Nanobody design against an ArnR1-like winged helix-turn-helix protein

The target is an ArnR1-like winged helix-turn-helix domain-containing protein from Candidatus Lokiarchaeota, and the sequence used may be just one domain of it. The site covers parts of two helices and their adjoining loops.

Target sequence: MTLKNSANINPPLSDSEIEELTSFKYLLGDFGIQIASAIYKGAQNDDAIMMLSGVPMVCVTGRLPVLINLKLVEIIDSKYMITQKGCNFLKCINEC

Starting nanobody (VHH, 126 residues): QVQLQESGGGLVAAGGSLRLSCAASGNISSFLVMGWYRQAPGKERELVASIFVNGVTEYADSVKGRFTISRDNAKNTVYLAMASLKPEDTAVYYCAAIGQGPGFYRYTSPEAYKYWGQGTQVTVSS

Computed backbone of the complex, before any changes:
């Protein structure tokens, strides 16, 4: 009954997690996905998001609250930051 | 007032390798994007590799798996390692950067880039 040390494995996404993240694709649309991708690349403010995403500023400001509500993006010290869920989302839609 | 200087171009046989360097006069960790463009005779400039402020990289499909962009912040230098070179890689290669501040164009457009090097010729013989 010796428990082997549990593996330090990053768990793969479950089927339900994949389904949830895939459904965000339709909620966010192309603009929301492009904004999340820009933040993933290191854009931390509206101007940098516009330059990395190509999304018009009015749409950037309109979509950001949705991304934050879905917990794909968070604000730390007045900067937009991608969350782990946001990283998982972007990986899922790129591979799914 | 940032200056970019490419080096490492030259003549190489098909299947060979080269490494291009882009030395910057300013702190490269402050750039939103640094990238390598190339322009073959009679063609438009093509973005072949990008490195973003957070270190994420992107590649054009034509070079993916053969080229690697990287940076050394301590040396203020960005590199393009080019392997398995083909005659169609023959071009002038330009280093370019997007600084902080407002911009109108997406990073895939050359108009987004404020800073450009003079270019270095890469010629791949068959």
């Amino acid at each position: 009954m010796t428990l082997k040390n549990s593996a330090n494995i990053n768990p793969p996404l479950s089927d339900s997690e994949i389904e949830e993240l895939t459904s965000f694709k339709y909620l966010l649309g192309d603009f929301g996905i492009q904004i999340a991708s820009a933040i993933y690349k290191g854009a931390q403010n509206d101007d940098a998001i516009m330059m990395l995403s190509g999304v018009p500023m009015v749409c950037v400001t309109g979509r950001l609250p949705v991304l934050i509500n879905l917990k794909l993006v968070e604000i730390i010290d007045s900067k937009y930051m991608i969350t782990q869920k946001g990283c998982n989302f972007l990986k899922c839609i790129n591979e799914c | 007032q940032v200056q970019l200087q490419e080096s490492g171009g030259g003549l190489v046989a098909a299947g060979g390798s080269l490494r291009l360097s882009c030395a910057a006069s300013g702190n490269i960790s402050s750039f939103l994007v640094m990238g390598w463009y190339r322009q073959a005779p009679g063609k438009e400039r093509e973005l072949v590799a990008s490195i973003f402020v957070n270190g994420v990289t992107e590649y054009a499909d034509s070079v993916k798996g053969r080229f690697t962009i990287s940076r050394d912040n301590a040396k203020n230098t960005v590199y393009l390692a080019m392997a398995s070179l083909k005659p169609e890689d023959t071009a002038v290669y330009y280093c370019a950067a997007i600084g902080q501040g407002p911009g109108f164009y997406r990073y895939t457009s050359p108009e987004a880039y404020k800073y450009w090097g003079q270019g270095t010729q890469v010629t791949v013989s068959s």

Numbering runs sequentially along each chain, not by an antibody scheme. On the target, Y40, K41, D47, A48 and M50 to S53 are helical, while G42, A43 and G54 lie in loops. Every change is made to the nanobody, starting from the best design so far. All structures and changes in binding described here are a computational model's predictions, not experimental observations.

1. A112→G, in CDR3, leaves predicted affinity about the same. The alanine only grazes target M51, and the glycine makes no lasting contact, so this methyl group seems to contribute little. Binder V56 also loses contact with target K41. The starting design stays.

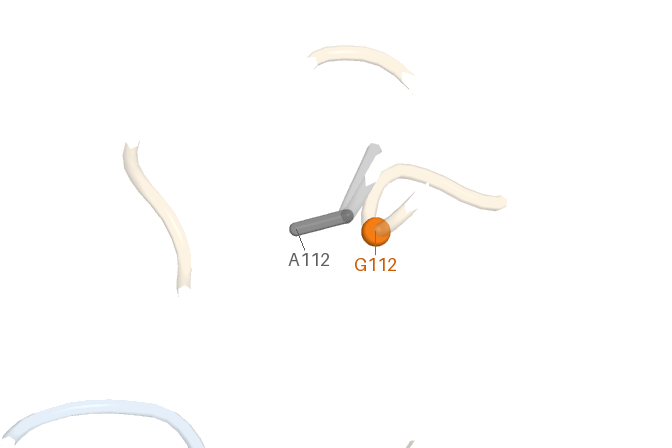
A112→G, with the old side chain in gray and the new in orange; target residues, blue in the close-ups, are too distant to be drawn here. Dashes in these pictures mark polar contacts in a single prediction; the text goes by what most predictions agree on, which may be fewer bonds.

2. E58→I + G101→K is predicted to bind far more weakly than the starting design, and is dropped. In CDR2, E58 forms a salt bridge with target K41, which isoleucine cannot make. In CDR3, lysine puts a long, charged side chain where G101 just brushes target M51. The design cannot be placed reliably on the target, and either change could be responsible.

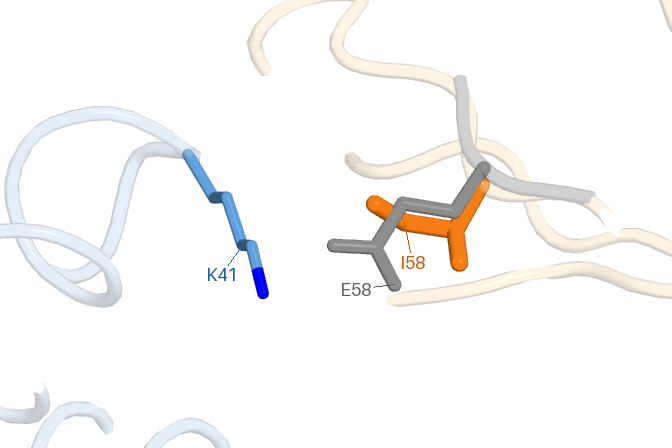
E58→I beside target K41, overlaid on the earlier design's pose.

3. P102→S, in CDR3, is expected to enhance affinity, and this becomes the best design so far. Proline lightly touches target D47, while serine is similarly marginal against target D47 and M51. Binder V56 comes away from target K41. These contacts do not explain the gain, though removing the proline ring may let the loop settle more comfortably.

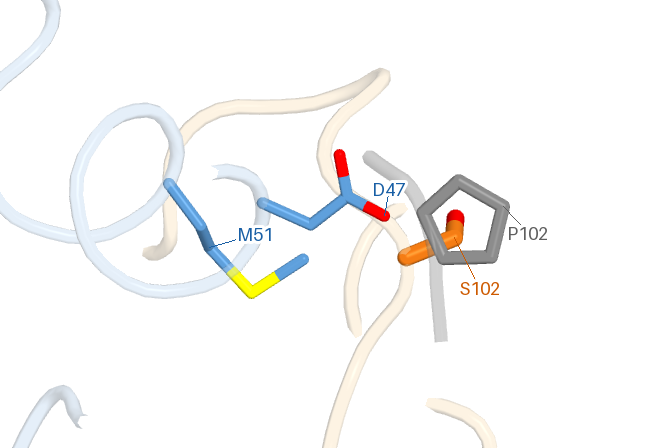
P102→S with target D47 and M51.

4. N54→D + G103→L scores far below the best design so far and is discarded. In CDR2, N54 rests against target K41, shares a backbone-to-backbone hydrogen bond with it, and bonds to the backbone of target Y40. Aspartate adds a charge and lacks the amide's hydrogen-bond donor, which may suit these backbone groups poorly. In CDR3, leucine adds bulk where G103 skims target M50 and M51. No dependable binding arrangement emerges, and this design alone cannot separate the two changes.

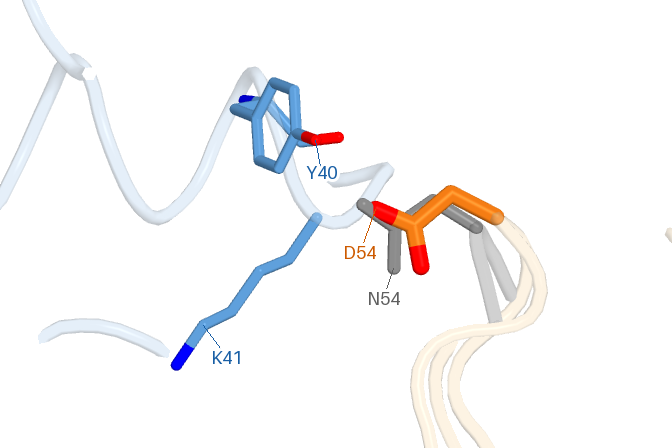
N54→D with target Y40 and K41.

5. With L32→G + I98→T, predicted affinity is much lower, so neither is kept. L32 in CDR1 lies against target A48 and L52, and I98 in CDR3 against target M51. Glycine removes one nonpolar side chain, and threonine makes the other smaller and more polar. The model finds no convincing complex, plausibly because this hydrophobic helix face loses its cover, although the share of each change is unknown.

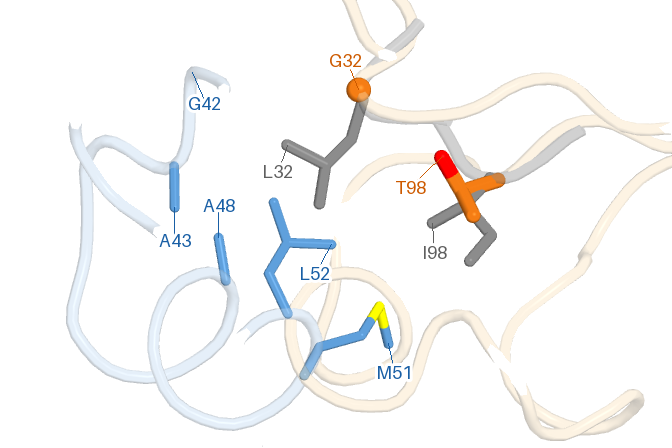
L32→G + I98→T overlaid on the earlier design's pose, with target G42, A43, A48, M51 and L52.

6. F52→Q, in CDR2, is expected to reduce affinity sharply. The phenylalanine ring contacts both target K41 and L52, spanning the two helices, whereas with glutamine the nanobody's position is uncertain. A flexible, polar amide is probably a poor substitute for a broad nonpolar surface here. F52 stays.

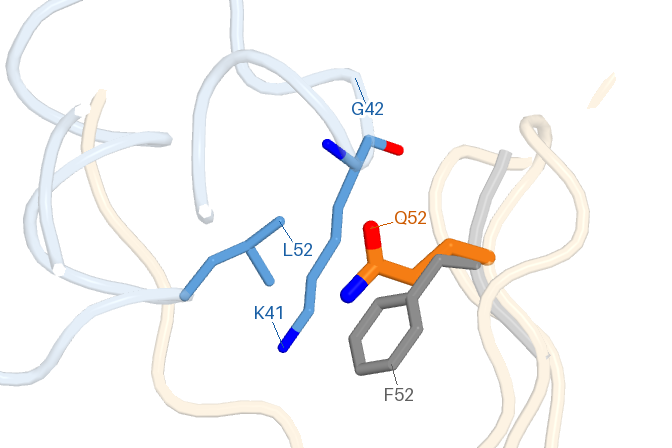
F52→Q overlaid on the earlier design's pose, near target K41, G42 and L52.

7. G103→L, now alone, scores about level with the best design so far and is not adopted. Leucine trades the glycine's faint contacts with target M50 and M51 for packing against target D47. Binder L32 gains contacts with target G42 and M51, and binder R106 gains a hydrogen bond to the backbone of target M51. Extra contacts therefore need not raise predicted affinity. Because leucine is tolerated, the loss in design 4 points to N54→D, alone or in combination.

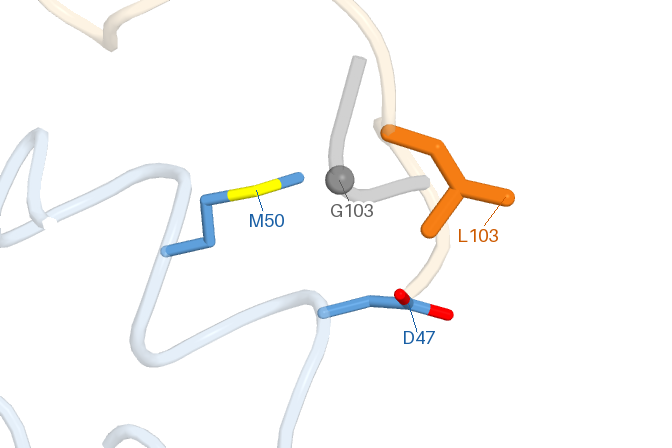
G103→L with target D47 and M50.

8. S102→T makes no appreciable difference to predicted binding. Both residues sit at the fringe of target D47 and M51, and the added methyl group apparently finds nothing useful to lean on. Serine is retained.

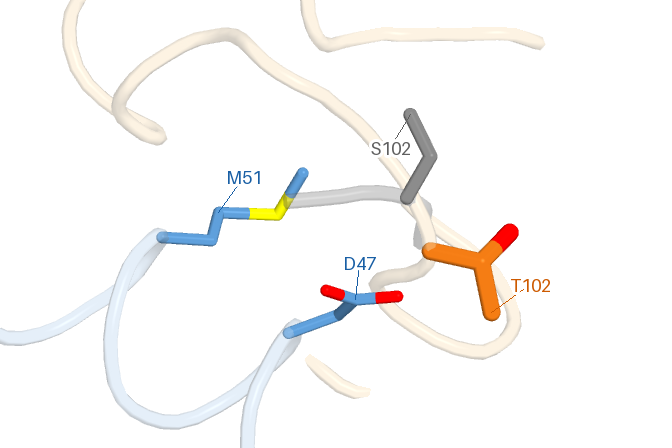
S102→T with target D47 and M51.

9. Y107→S, in CDR3, is predicted to bind much more weakly and is rejected. Y107 makes a backbone-to-backbone hydrogen bond with target M51 and packs against target L52, while the serine design has no reliable placement. Serine has the same backbone groups, which suggests that the large side chain is what matters, both for packing and perhaps for holding the backbone in position.

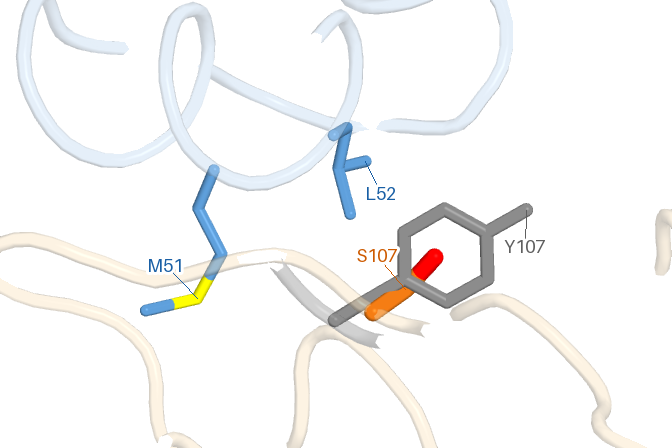
Y107→S overlaid on the earlier design's pose, with target M51 and L52.

10. G103→L + R106→Q, both in CDR3, scores below the best design so far and is set aside. Arginine lies along target S53 and G54, but the shorter glutamine reaches only G54. New contacts from binder L103 and L32 to target M51, and from binder V56 to target K41, do not compensate. Since G103→L alone is neutral, R106→Q is the likely cause, possibly through its reduced reach.

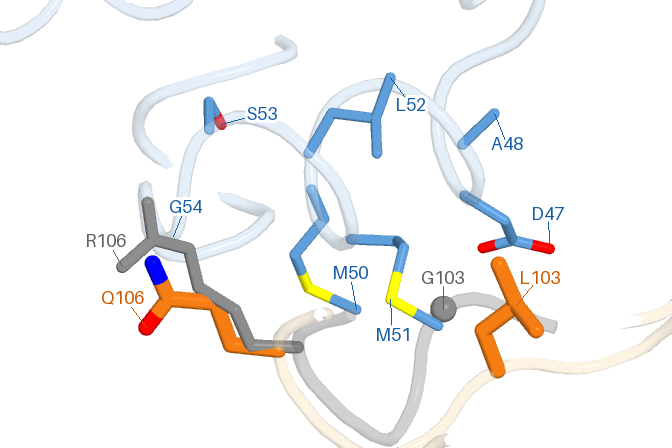
G103→L + R106→Q with target D47, A48 and M50 to G54.

11. After F104→W, in CDR3, predicted affinity is essentially unchanged. Neither aromatic side chain keeps a contact with the target, so the larger ring seems to have little to offer. Binder R106 again picks up a hydrogen bond to the backbone of target M51, with no evident benefit. F104 remains.

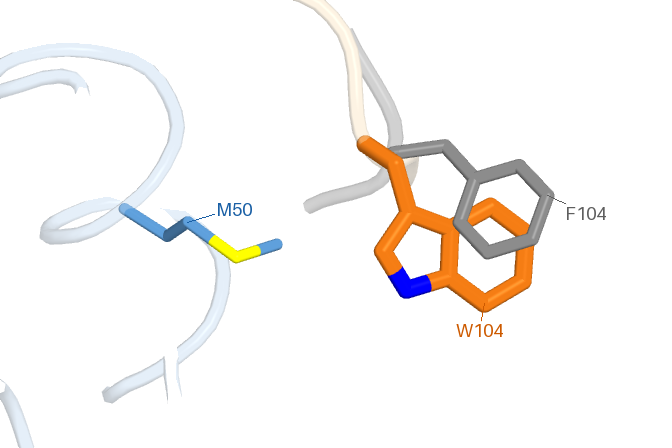
F104→W with target M50.

12. G99→S + S109→D is predicted to bind more tightly, and both changes are carried forward. Neither CDR3 position has a persistent target contact before or after, so the contacts offer no explanation. Altered loop shape or charge might contribute, but neither change can be credited individually.

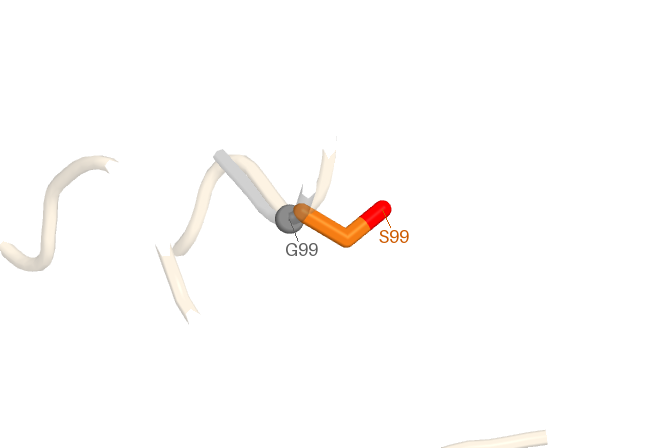
G99→S, with no target residue near enough to be drawn.

13. For V33→I + N54→S, predicted affinity is higher, making this the best design so far. In CDR1, valine hardly reaches target L52, whereas the longer isoleucine packs against it. In CDR2, serine keeps the packing and backbone-to-backbone bond with target K41, and replaces the hydrogen bond to the target Y40 backbone with one to the K41 backbone. Binder V56 also regains contact with target K41. Fuller hydrophobic packing, a better-placed donor, or both could account for the gain.

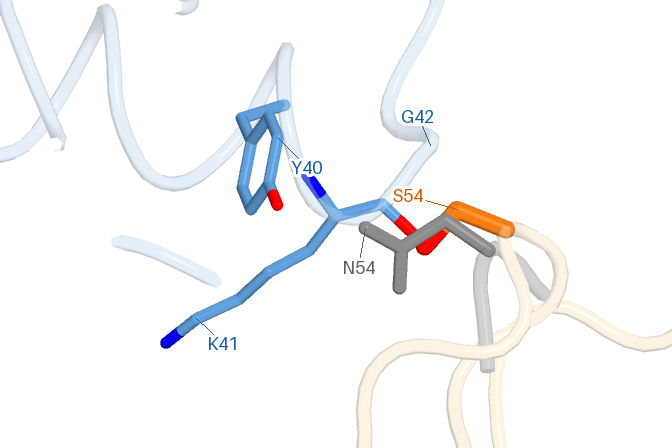
N54→S with target Y40, K41 and G42.

14. S102→N is expected to leave affinity much as it is, and serine stays. Asparagine adds a glancing contact with target M50 to the slight ones with target D47 and M51. Serine, threonine and asparagine behave alike here, which fits the idea that design 3 benefits mainly from losing proline.

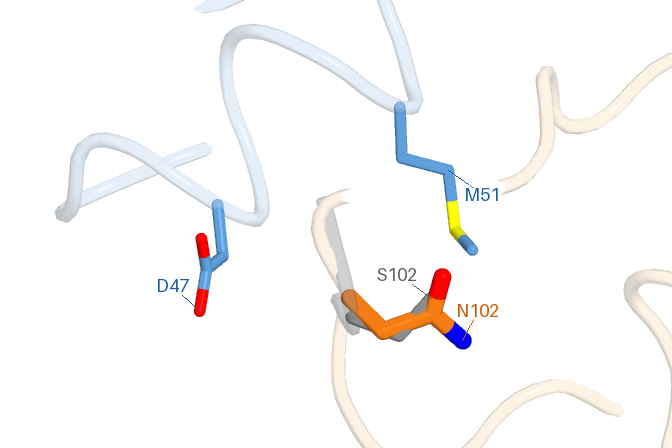
S102→N with target D47 and M51.

15. G103→N + Y105→L, both in CDR3, scores far below the best design so far and is not kept. Beforehand, G103 only skirts target D47 and M50, and Y105 scarcely meets target M51. Afterwards, the complex cannot be modelled with confidence. Such light contacts do not explain so large a loss, so one or both residues may instead support the loop's shape.

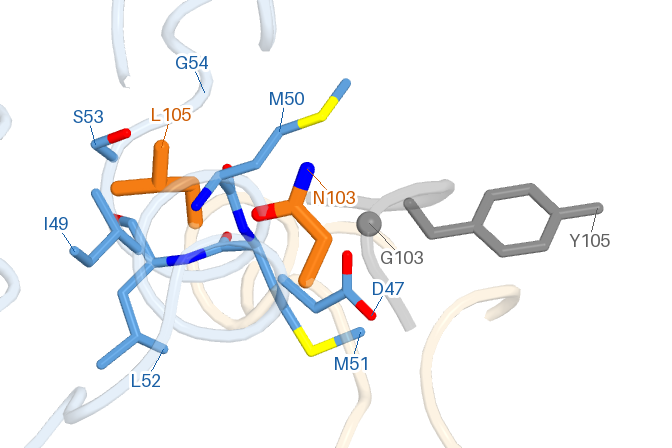
G103→N + Y105→L overlaid on the earlier design's pose, with target D47 and I49 to G54.

16. S54→V + G101→T is expected to reduce affinity greatly, and both are dropped. Valine still touches target K41, but the hydrogen bonds at this position disappear. Threonine loses the glycine's faint contacts with target D47, A48 and M51. Binder L32 also parts from target A48, and binder V56 from target K41. Losing the serine hydroxyl is a plausible cause, but so is a branched side chain at a position that may need glycine.

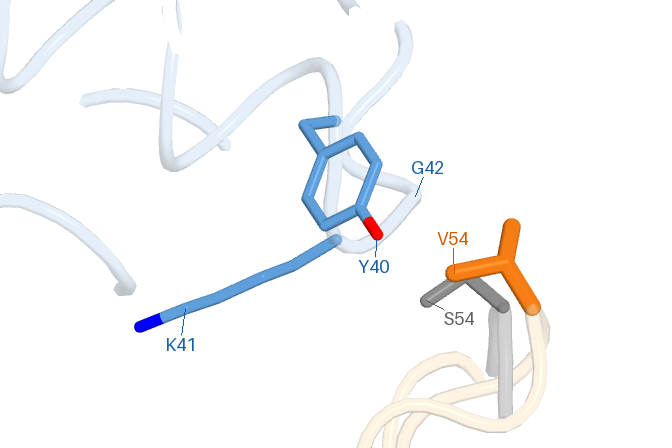
S54→V with target Y40, K41 and G42.

The best design overall is design 13, which carries V33→I + N54→S + G99→S + P102→S + S109→D. It is predicted to bind far more tightly than the starting nanobody, and its interface is modelled with confidence.

Final sequence: QVQLQESGGGLVAAGGSLRLSCAASGNISSFLIMGWYRQAPGKERELVASIFVSGVTEYADSVKGRFTISRDNAKNTVYLAMASLKPEDTAVYYCAAISQGSGFYRYTDPEAYKYWGQGTQVTVSS

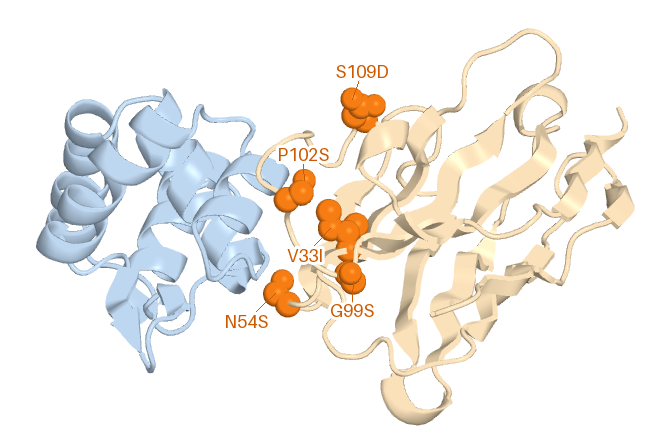
The final complex, with the target in pale blue, the nanobody in pale orange, and side chains that differ from the start as orange spheres.

The predictions favor a binder that covers target A48, M51 and L52 with sizeable nonpolar or aromatic side chains, here binder L32, I33, F52, I98 and Y107. Around target Y40 to G42, they favor packing from binder V53 and V56, a small hydrogen-bond donor such as serine at binder position 54, and probably an acidic residue at 58 to pair with target K41. At the other end of the site, binder Y107 bonds to the backbone of target M51, while the long binder R106 lies over target S53 and G54 and bonds to the backbone of target L52. At binder position 102, a small polar residue is preferred to proline.

The clearest thing to avoid is replacing binder F52 or Y107 with a smaller polar residue, and aspartate at 54 and glutamine at 106 also look unfavorable. Shrinking binder L32 and I98, placing valine at 54, and replacing E58, G101 or Y105 all accompany large predicted losses, although each is seen only alongside a second change.